The target is bacterial riboflavin synthase, with the sequence: MFTGIVEEVGTLVVREDQDDAARLEIRARRVLEGVALGDSIAVDGVCLTVTEIGDGVWSTDVMAETLRRSSLGKAEAGNPVNLERAVTAHTRLGGHLVQGHVDGVGTVLSRMPSTHWEVVRIGLPPELTRYVVEKGSIAVDGVSLTVSAVSAVDVPGPWFEVSLIPTTLRETTLGGRAPGEPVNLEVDVIAKYVERLLGGSSVSEPASSRGDRARIGTKPTSASEEDS

The starting design is an 89-residue minibinder, with the sequence: RHYSSSLLKFVKVHGISVSLSALVDDDGNQYFLLLFFDDDNDVLPAVLLEFEGNGTADVEADDDGYVYVYYTNDDDDVEVVIPLAPRRR

Predicted structure:
Amino acid sequence: MFTGIVEEVGTLVVREDQDDAARLEIRARRVLEGVALGDSIAVDGVCLTVTEIGDGVWSTDVMAETLRRSSLGKAEAGNPVNLERAVTAHTRLGGHLVQGHVDGVGTVLSRMPSTHWEVVRIGLPPELTRYVVEKGSIAVDGVSLTVSAVSAVDVPGPWFEVSLIPTTLRETTLGGRAPGEPVNLEVDVIAKYVERLLGGSSVSEPASSRGDRARIGTKPTSASEEDS
Amino acid sequence: RHYSSSLLKFVKVHGISVSLSALVDDDGNQYFLLLFFDDDNDVLPAVLLEFEGNGTADVEADDDGYVYVYYTNDDDDVEVVIPLAPRRR
């Protein structure tokens, strides 16, 4: 699990293509402190496993499906990448919950710089629009961001906007993303569950394929399920 | 239709990761969402809890195979016990 708080920008230094995979070698410093084989590191928001550790570098294998579903499929030697180590049970409370499972690839549509931030508009794959809401969280190239605006549901060419503060612009790859460039998107896992579990105050969906919902209180206003 | 969310706590035990988040809907109703993840970070069945009042919650997980949710408001302290359950898919 990750938080979407990027720890450093590394560099892809080797890409070795294989039939159904690619081996990547990535230069890093901070994320290698105390690293062990089998550890997870997010690369532009893609959860990858450490298979080798060298002097200032680490290696991973990226499967063909991940290459097809993420911007890593087109990543080349020299490209900068966002890096974050997997969380431990007692660390990092910033950002939001990030699995490192990229849901799709967006495209930077525009950037509007101002004195104190930049507004970036990003094209959404249509299948993700239902999970992206104003004031909600989204991971963009592994960076936890708050959605400041989103297109209406079912419009052609859906999009969302984020406001990037100077720290994000300096300390992640997002400061260098130009219009037309791809970015990895992971929608908030909570947003995937909100519609199924929280039908508002109206009738909820059938429970046969969903997680549990329980109302628990000291006053008898509702009692469909008790403590267990 | 919008929900605000806050990640309150994250715990890991027996290869299961558990997150506790607070959710507030547009009407101001408060919910607590437990998400469970396997060792591949794939989502397991979630639990949504709704308590009376506008209190706070915490979560602990012990080696005994249970998750303990502690909810506190002005009137009461409530404990909810949820099995991590050998419910593997």

The site centres on a hydrophobic helical surface of the target, formed by Val189, Ile190, Tyr193, Val194, Leu197 and Leu198, against which the binder lays its β-strands. Neighbouring target loops contribute Met1, Val87, Leu97, Gln99 and His101, while the stretch from Asp212 to Thr218 pairs with the binder through backbone hydrogen bonds. All structures and effects described here come from a structure prediction model, and binding has not been measured. Each variant is compared with the baseline, the best design up to that point, which is initially the starting design.

With Lys12Tyr/Val43Glu, predicted binding is essentially unchanged. In the binder's first strand, Tyr12 rests against target Ala89, which the lysine only grazes. In the fourth, Glu43 keeps the valine's contact with target Tyr193 and adds a hydrogen bond to Gln99. Binder Leu33 also gains contact with target Tyr193, but Leu35 loses Val189. The gains and losses may offset each other, and neither substitution is retained.

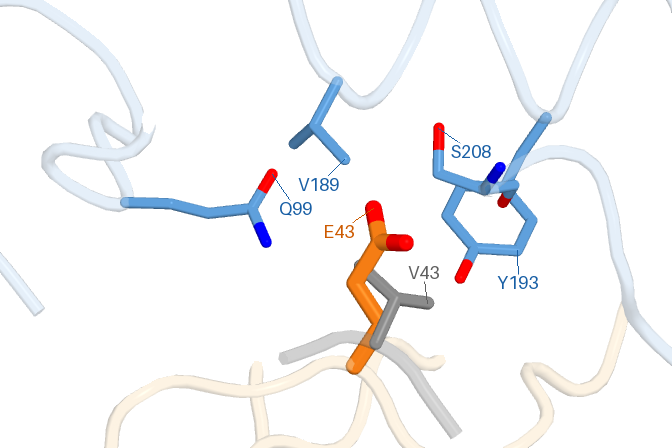
Val43Glu beside target Gln99, Val189 and Tyr193, with the old side chain in gray, the new one in orange and target residues in blue. The close-ups each come from a single predicted structure, whose polar contacts are dashed; the description keeps to bonds found in a majority of the models.

Phe10Leu, in the first strand, is predicted to neither strengthen nor weaken binding. The phenylalanine lies against target Met1, Val87 and Leu97, whereas the leucine keeps Val87 and trades the others for Leu93. This nonpolar patch appears to accept either hydrophobic side chain. The baseline keeps Phe10.

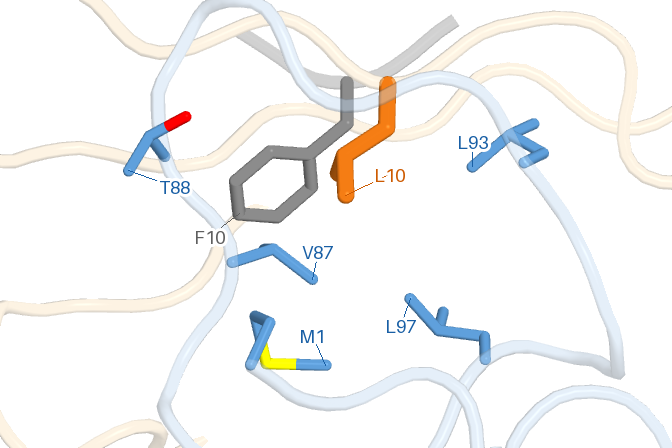
Phe10Leu with target Met1, Val87, Leu93 and Leu97.

Val80Asp is predicted to impair binding. In the baseline, this seventh-strand valine makes a hydrophobic contact with target Ile216. The variant cannot be placed reliably on the target, so its contacts are unknown. A carboxylate is probably costly to bury beside isoleucine, and aspartate also suits a β-strand less well than valine does. The substitution is discarded.

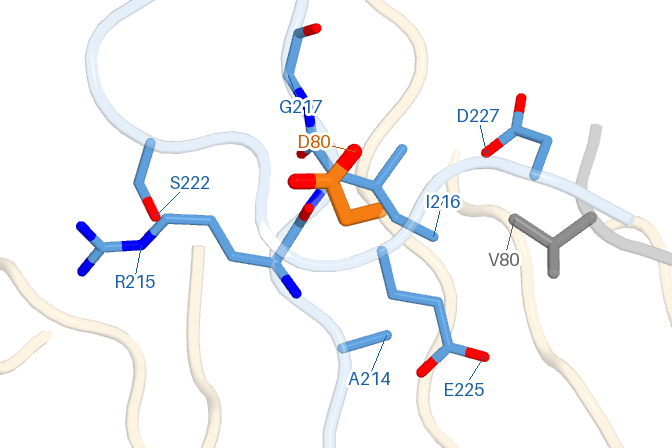
Val80Asp overlaid on the baseline pose, near target Arg215, Ile216 and Gly217.

Glu79Ser leaves predicted binding about the same. Although it adjoins Val80 in the seventh strand, position 79 makes no consistent target contact with either side chain, which may explain its tolerance. A backbone hydrogen bond between binder Ala46 and target Asp212 disappears without evident cost. The baseline stands.

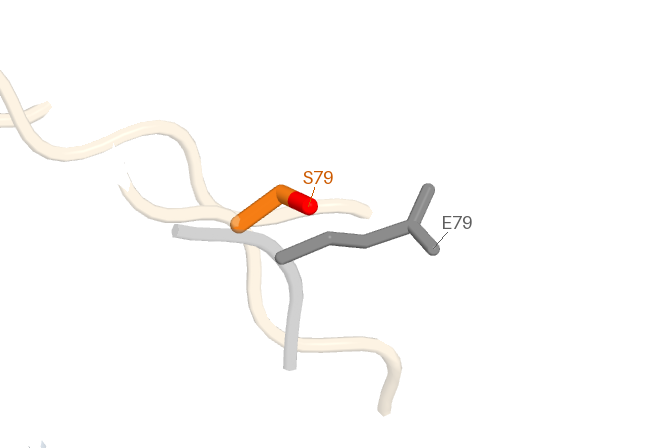
Glu79Ser, with no target residue near enough to be shown.

Tyr3Phe has no appreciable effect on predicted binding. The first-strand tyrosine sits against target Val194 and Leu198 and hydrogen-bonds to the backbone of Leu198 and Gly200. Phenylalanine, lacking the hydroxyl, preserves only the nonpolar contacts, which suggests that these hydrogen bonds add little. Tyr3 remains in the baseline.

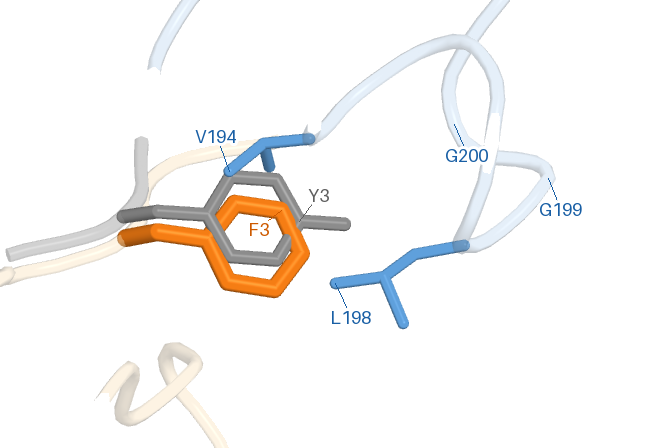
Tyr3Phe with target Val194, Leu198 and Gly200.

His2Arg/Tyr3Phe is about as good a predicted binder as the baseline. The loop histidine only brushes target Val133, and the arginine finds no lasting partner. Phe3 again contacts target Val194 and Leu198 without the hydrogen bonds. Binder Glu50 also loses its salt bridge to target Arg213, which thus seems dispensable. The pair is not carried forward.

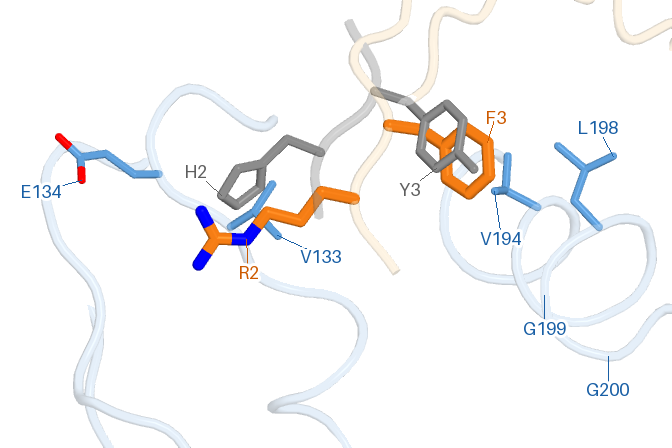
His2Arg/Tyr3Phe with target Val133, Val194 and Leu198.

For Leu48Asn, in the fourth strand, predicted binding is roughly unchanged. The leucine contacts target Leu197, Leu198 and Arg213, and its backbone pairs with Asp212 and Ala214; the polar asparagine scarcely reaches Leu197. The binder shifts, and its Leu35, Ala46 and Glu50 lose interactions with target Val189, Asp212 and Arg213, respectively. The contacts do not explain why these losses carry no clear penalty. Leu48 is kept.

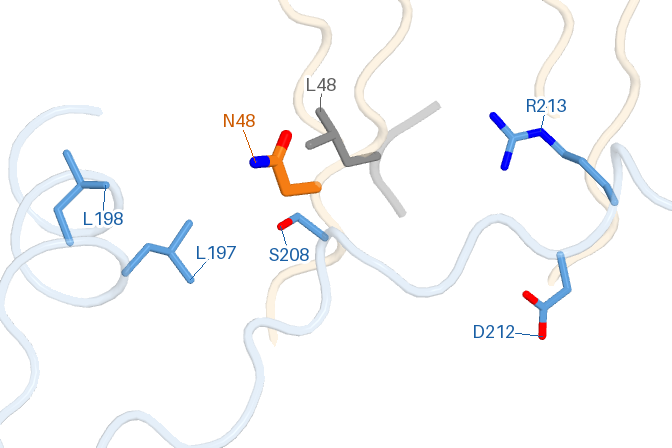
Leu48Asn with target Leu197, Leu198, Asp212 and Arg213.

Asp76Tyr is predicted to neither improve nor impair binding. The loop aspartate touches and hydrogen-bonds to target Thr218. The tyrosine lies along Gly217 and Thr218 and bonds instead to the Gly217 backbone, while binder Asn41 loses contact with target Met1. The new arrangement seems to be of similar worth to the old, and it is not adopted.

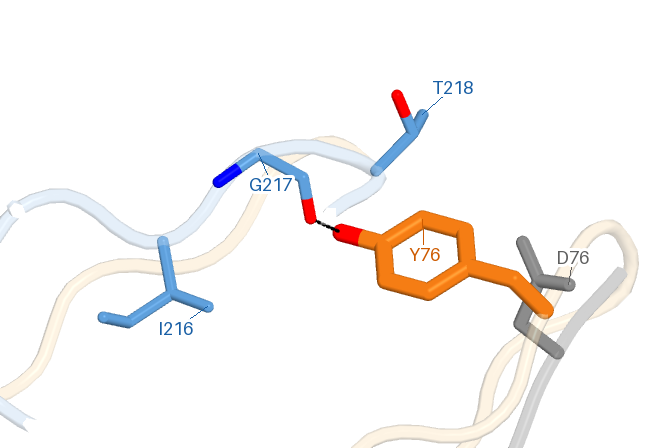
Asp76Tyr with target Ile216, Gly217 and Thr218.

His14Asp makes little difference to predicted binding. Neither residue engages the target steadily from this loop, so the added negative charge presumably has little to act on. Binder Asn41 again loses contact with target Met1, and the baseline is unaltered.

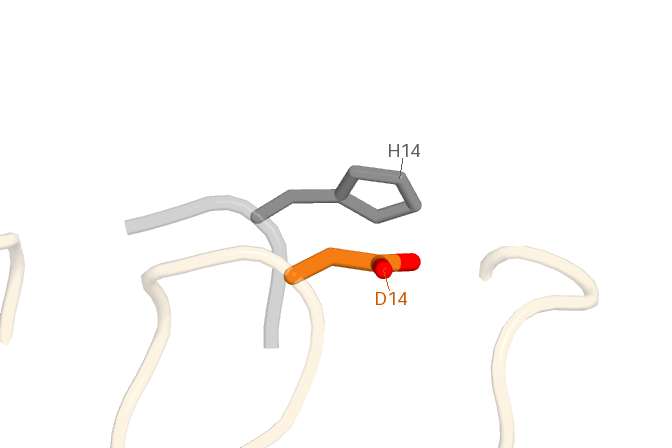
His14Asp, with no target residue within drawing range.

With Asp40Thr/Ala46His, predicted binding stays at about the baseline level. Loop position 40 hydrogen-bonds to target His101 through its backbone, which threonine can do as well as aspartate. In the fourth strand, the larger His46 keeps target Tyr193 and reaches Leu197, but gives up the backbone pairing with Asp212. Binder Leu48 also loses target Leu198. These changes may cancel, and neither substitution is kept.

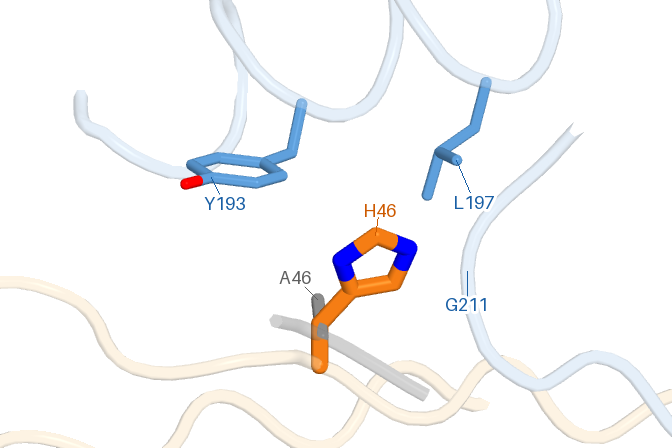
Ala46His with target Tyr193, Leu197 and Gly211.

Phe37Ile/Glu52Ala is a poorer predicted binder. In the baseline, Phe37 extends from the third strand to target Met1, Leu97 and Gln99, while loop residue Glu52 touches Gly217 and pairs with the backbone of Ile216. No dependable pose is obtained for the variant. Since alanine can still form backbone hydrogen bonds, loss of the broad aromatic ring is a plausible cause, but neither substitution is tested alone. Both are rejected.

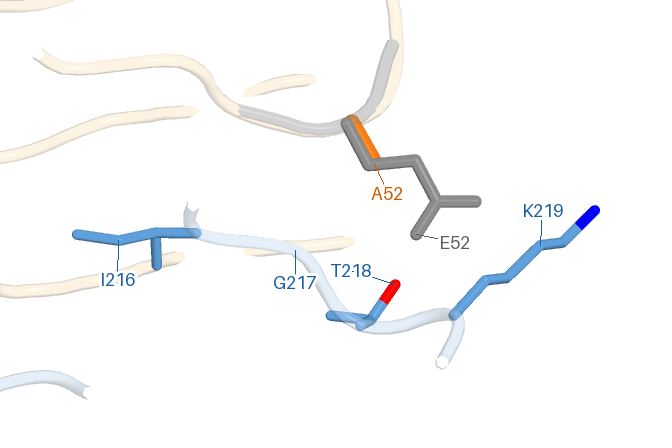
Glu52Ala overlaid on the baseline pose, near target Ile216, Gly217 and Thr218.

Asp27Thr leaves predicted binding much as it is. This loop position has no persistent target contact before or after the substitution, so its charge appears unimportant to the interface. The baseline retains Asp27.

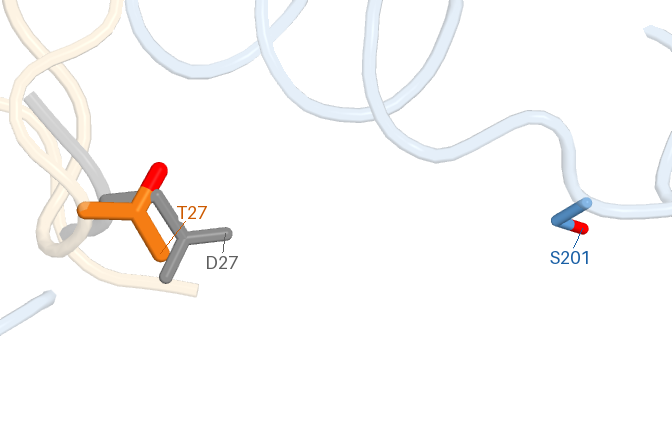
Asp27Thr with target Ser201.

Leu35Arg/Asp76Leu is predicted to weaken binding severely. Binder Leu35, in the third strand, normally rests on target Val189 and Tyr193, and Asp76 hydrogen-bonds to target Thr218. The variant has no trustworthy placement. A long, charged arginine would probably fit poorly against the hydrophobic helix, and the tolerance of Asp76Tyr also points toward position 35. However, tyrosine preserves a side-chain hydrogen bond that leucine cannot make, so Asp76Leu may contribute. Neither is carried forward.

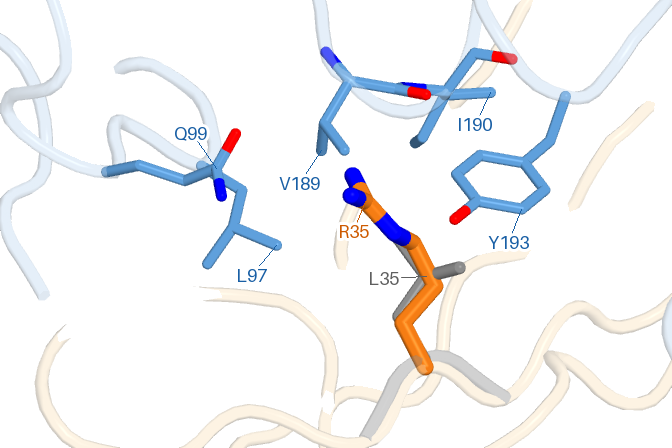
Leu35Arg overlaid on the baseline pose, among target Leu97, Gln99, Val189, Ile190 and Tyr193.

Pro45Glu is predicted to strengthen binding greatly. Neither the proline nor the glutamate holds a steady target contact from this fourth-strand position. The binder shifts, its Ala46 and Leu48 lose their backbone hydrogen bonds to target Asp212, and Leu48 parts from target Arg213. Direct contacts therefore do not account for the gain. Proline lacks an amide hydrogen and constrains the backbone, so its removal may allow a more regular strand that seats better on the target. This variant becomes the baseline.

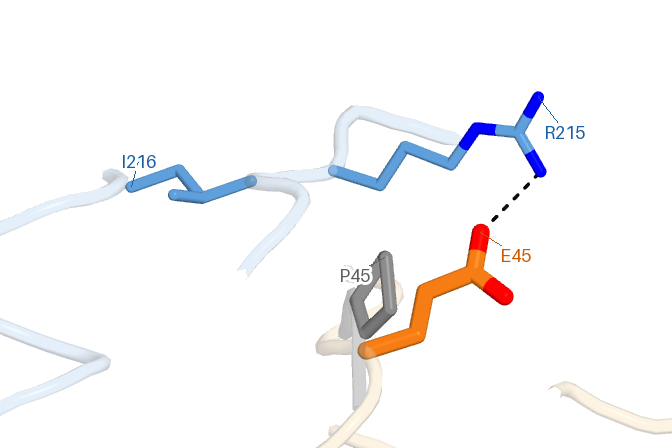
Pro45Glu with target Arg215 and Ile216.

Leu7Val/Ala85Pro, added to Pro45Glu, is predicted to improve binding. In the first strand, Val7 contacts target Leu93 and Leu97 just as the leucine does, and loop position 85 has no regular target contact as either alanine or proline. The pose shifts again. The β-branched valine may favor the strand, and proline may stiffen the loop, but the contacts at these positions offer no explanation and the two effects cannot be separated. Both substitutions are retained.

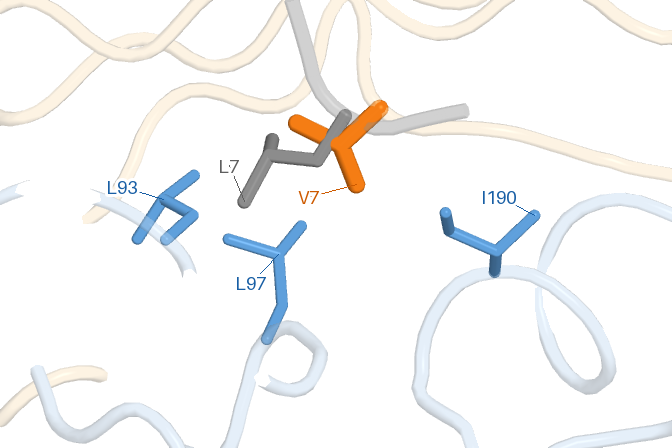
Leu7Val with target Leu93, Leu97 and Ile190.

The best design overall is Leu7Val/Pro45Glu/Ala85Pro, a far better predicted binder than the starting design, with a confidently modelled interface. Its sequence is: RHYSSSVLKFVKVHGISVSLSALVDDDGNQYFLLLFFDDDNDVLEAVLLEFEGNGTADVEADDDGYVYVYYTNDDDDVEVVIPLPPRRR

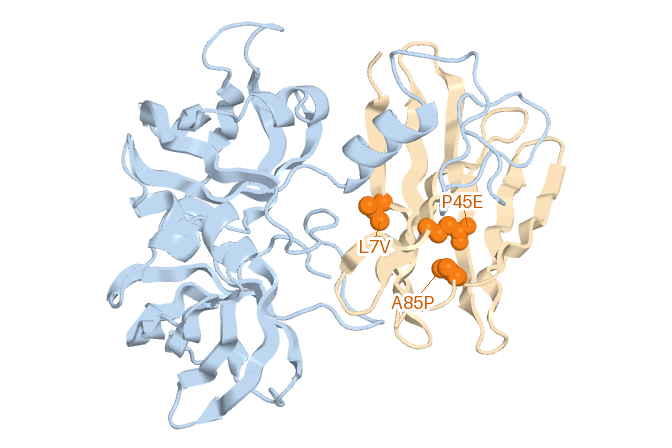
The whole final complex, with the target in pale blue, the binder in pale orange and the side chains of Leu7Val/Pro45Glu/Ala85Pro as orange spheres.

Taken together, the predictions favor a binder whose strands present a hydrophobic face to this target. In the best design, binder Tyr3, Leu23, Tyr31, Leu33, Leu35, Val43, Ala46 and Leu48 cover the target helix from Val189 to Leu198. Binder Val7, Phe10 and Phe37 supply aliphatic and aromatic surface to the target loops around Met1, Leu93 and Leu97. Polar binder residues 40 to 42 hydrogen-bond to target Met1, Gln99 and His101, partly through the backbone. There is some latitude, since position 3 accepts phenylalanine, position 10 leucine and position 48 even asparagine.

The predictions also favor glutamate over proline at binder position 45, and Val7 together with Pro85. Glu45 forms a salt bridge with target Arg213 in the best design, although its benefit appears before that contact does. They disfavor aspartate at position 80, even though the contact of Val80 with target Ile216 does not persist in the final pose, and they disfavor the pairs that put arginine at position 35 or remove the ring at position 37. Predicted binding is thus best served by keeping these strand positions hydrophobic and the fourth strand free of proline, whereas adding or exchanging peripheral hydrogen bonds brings little.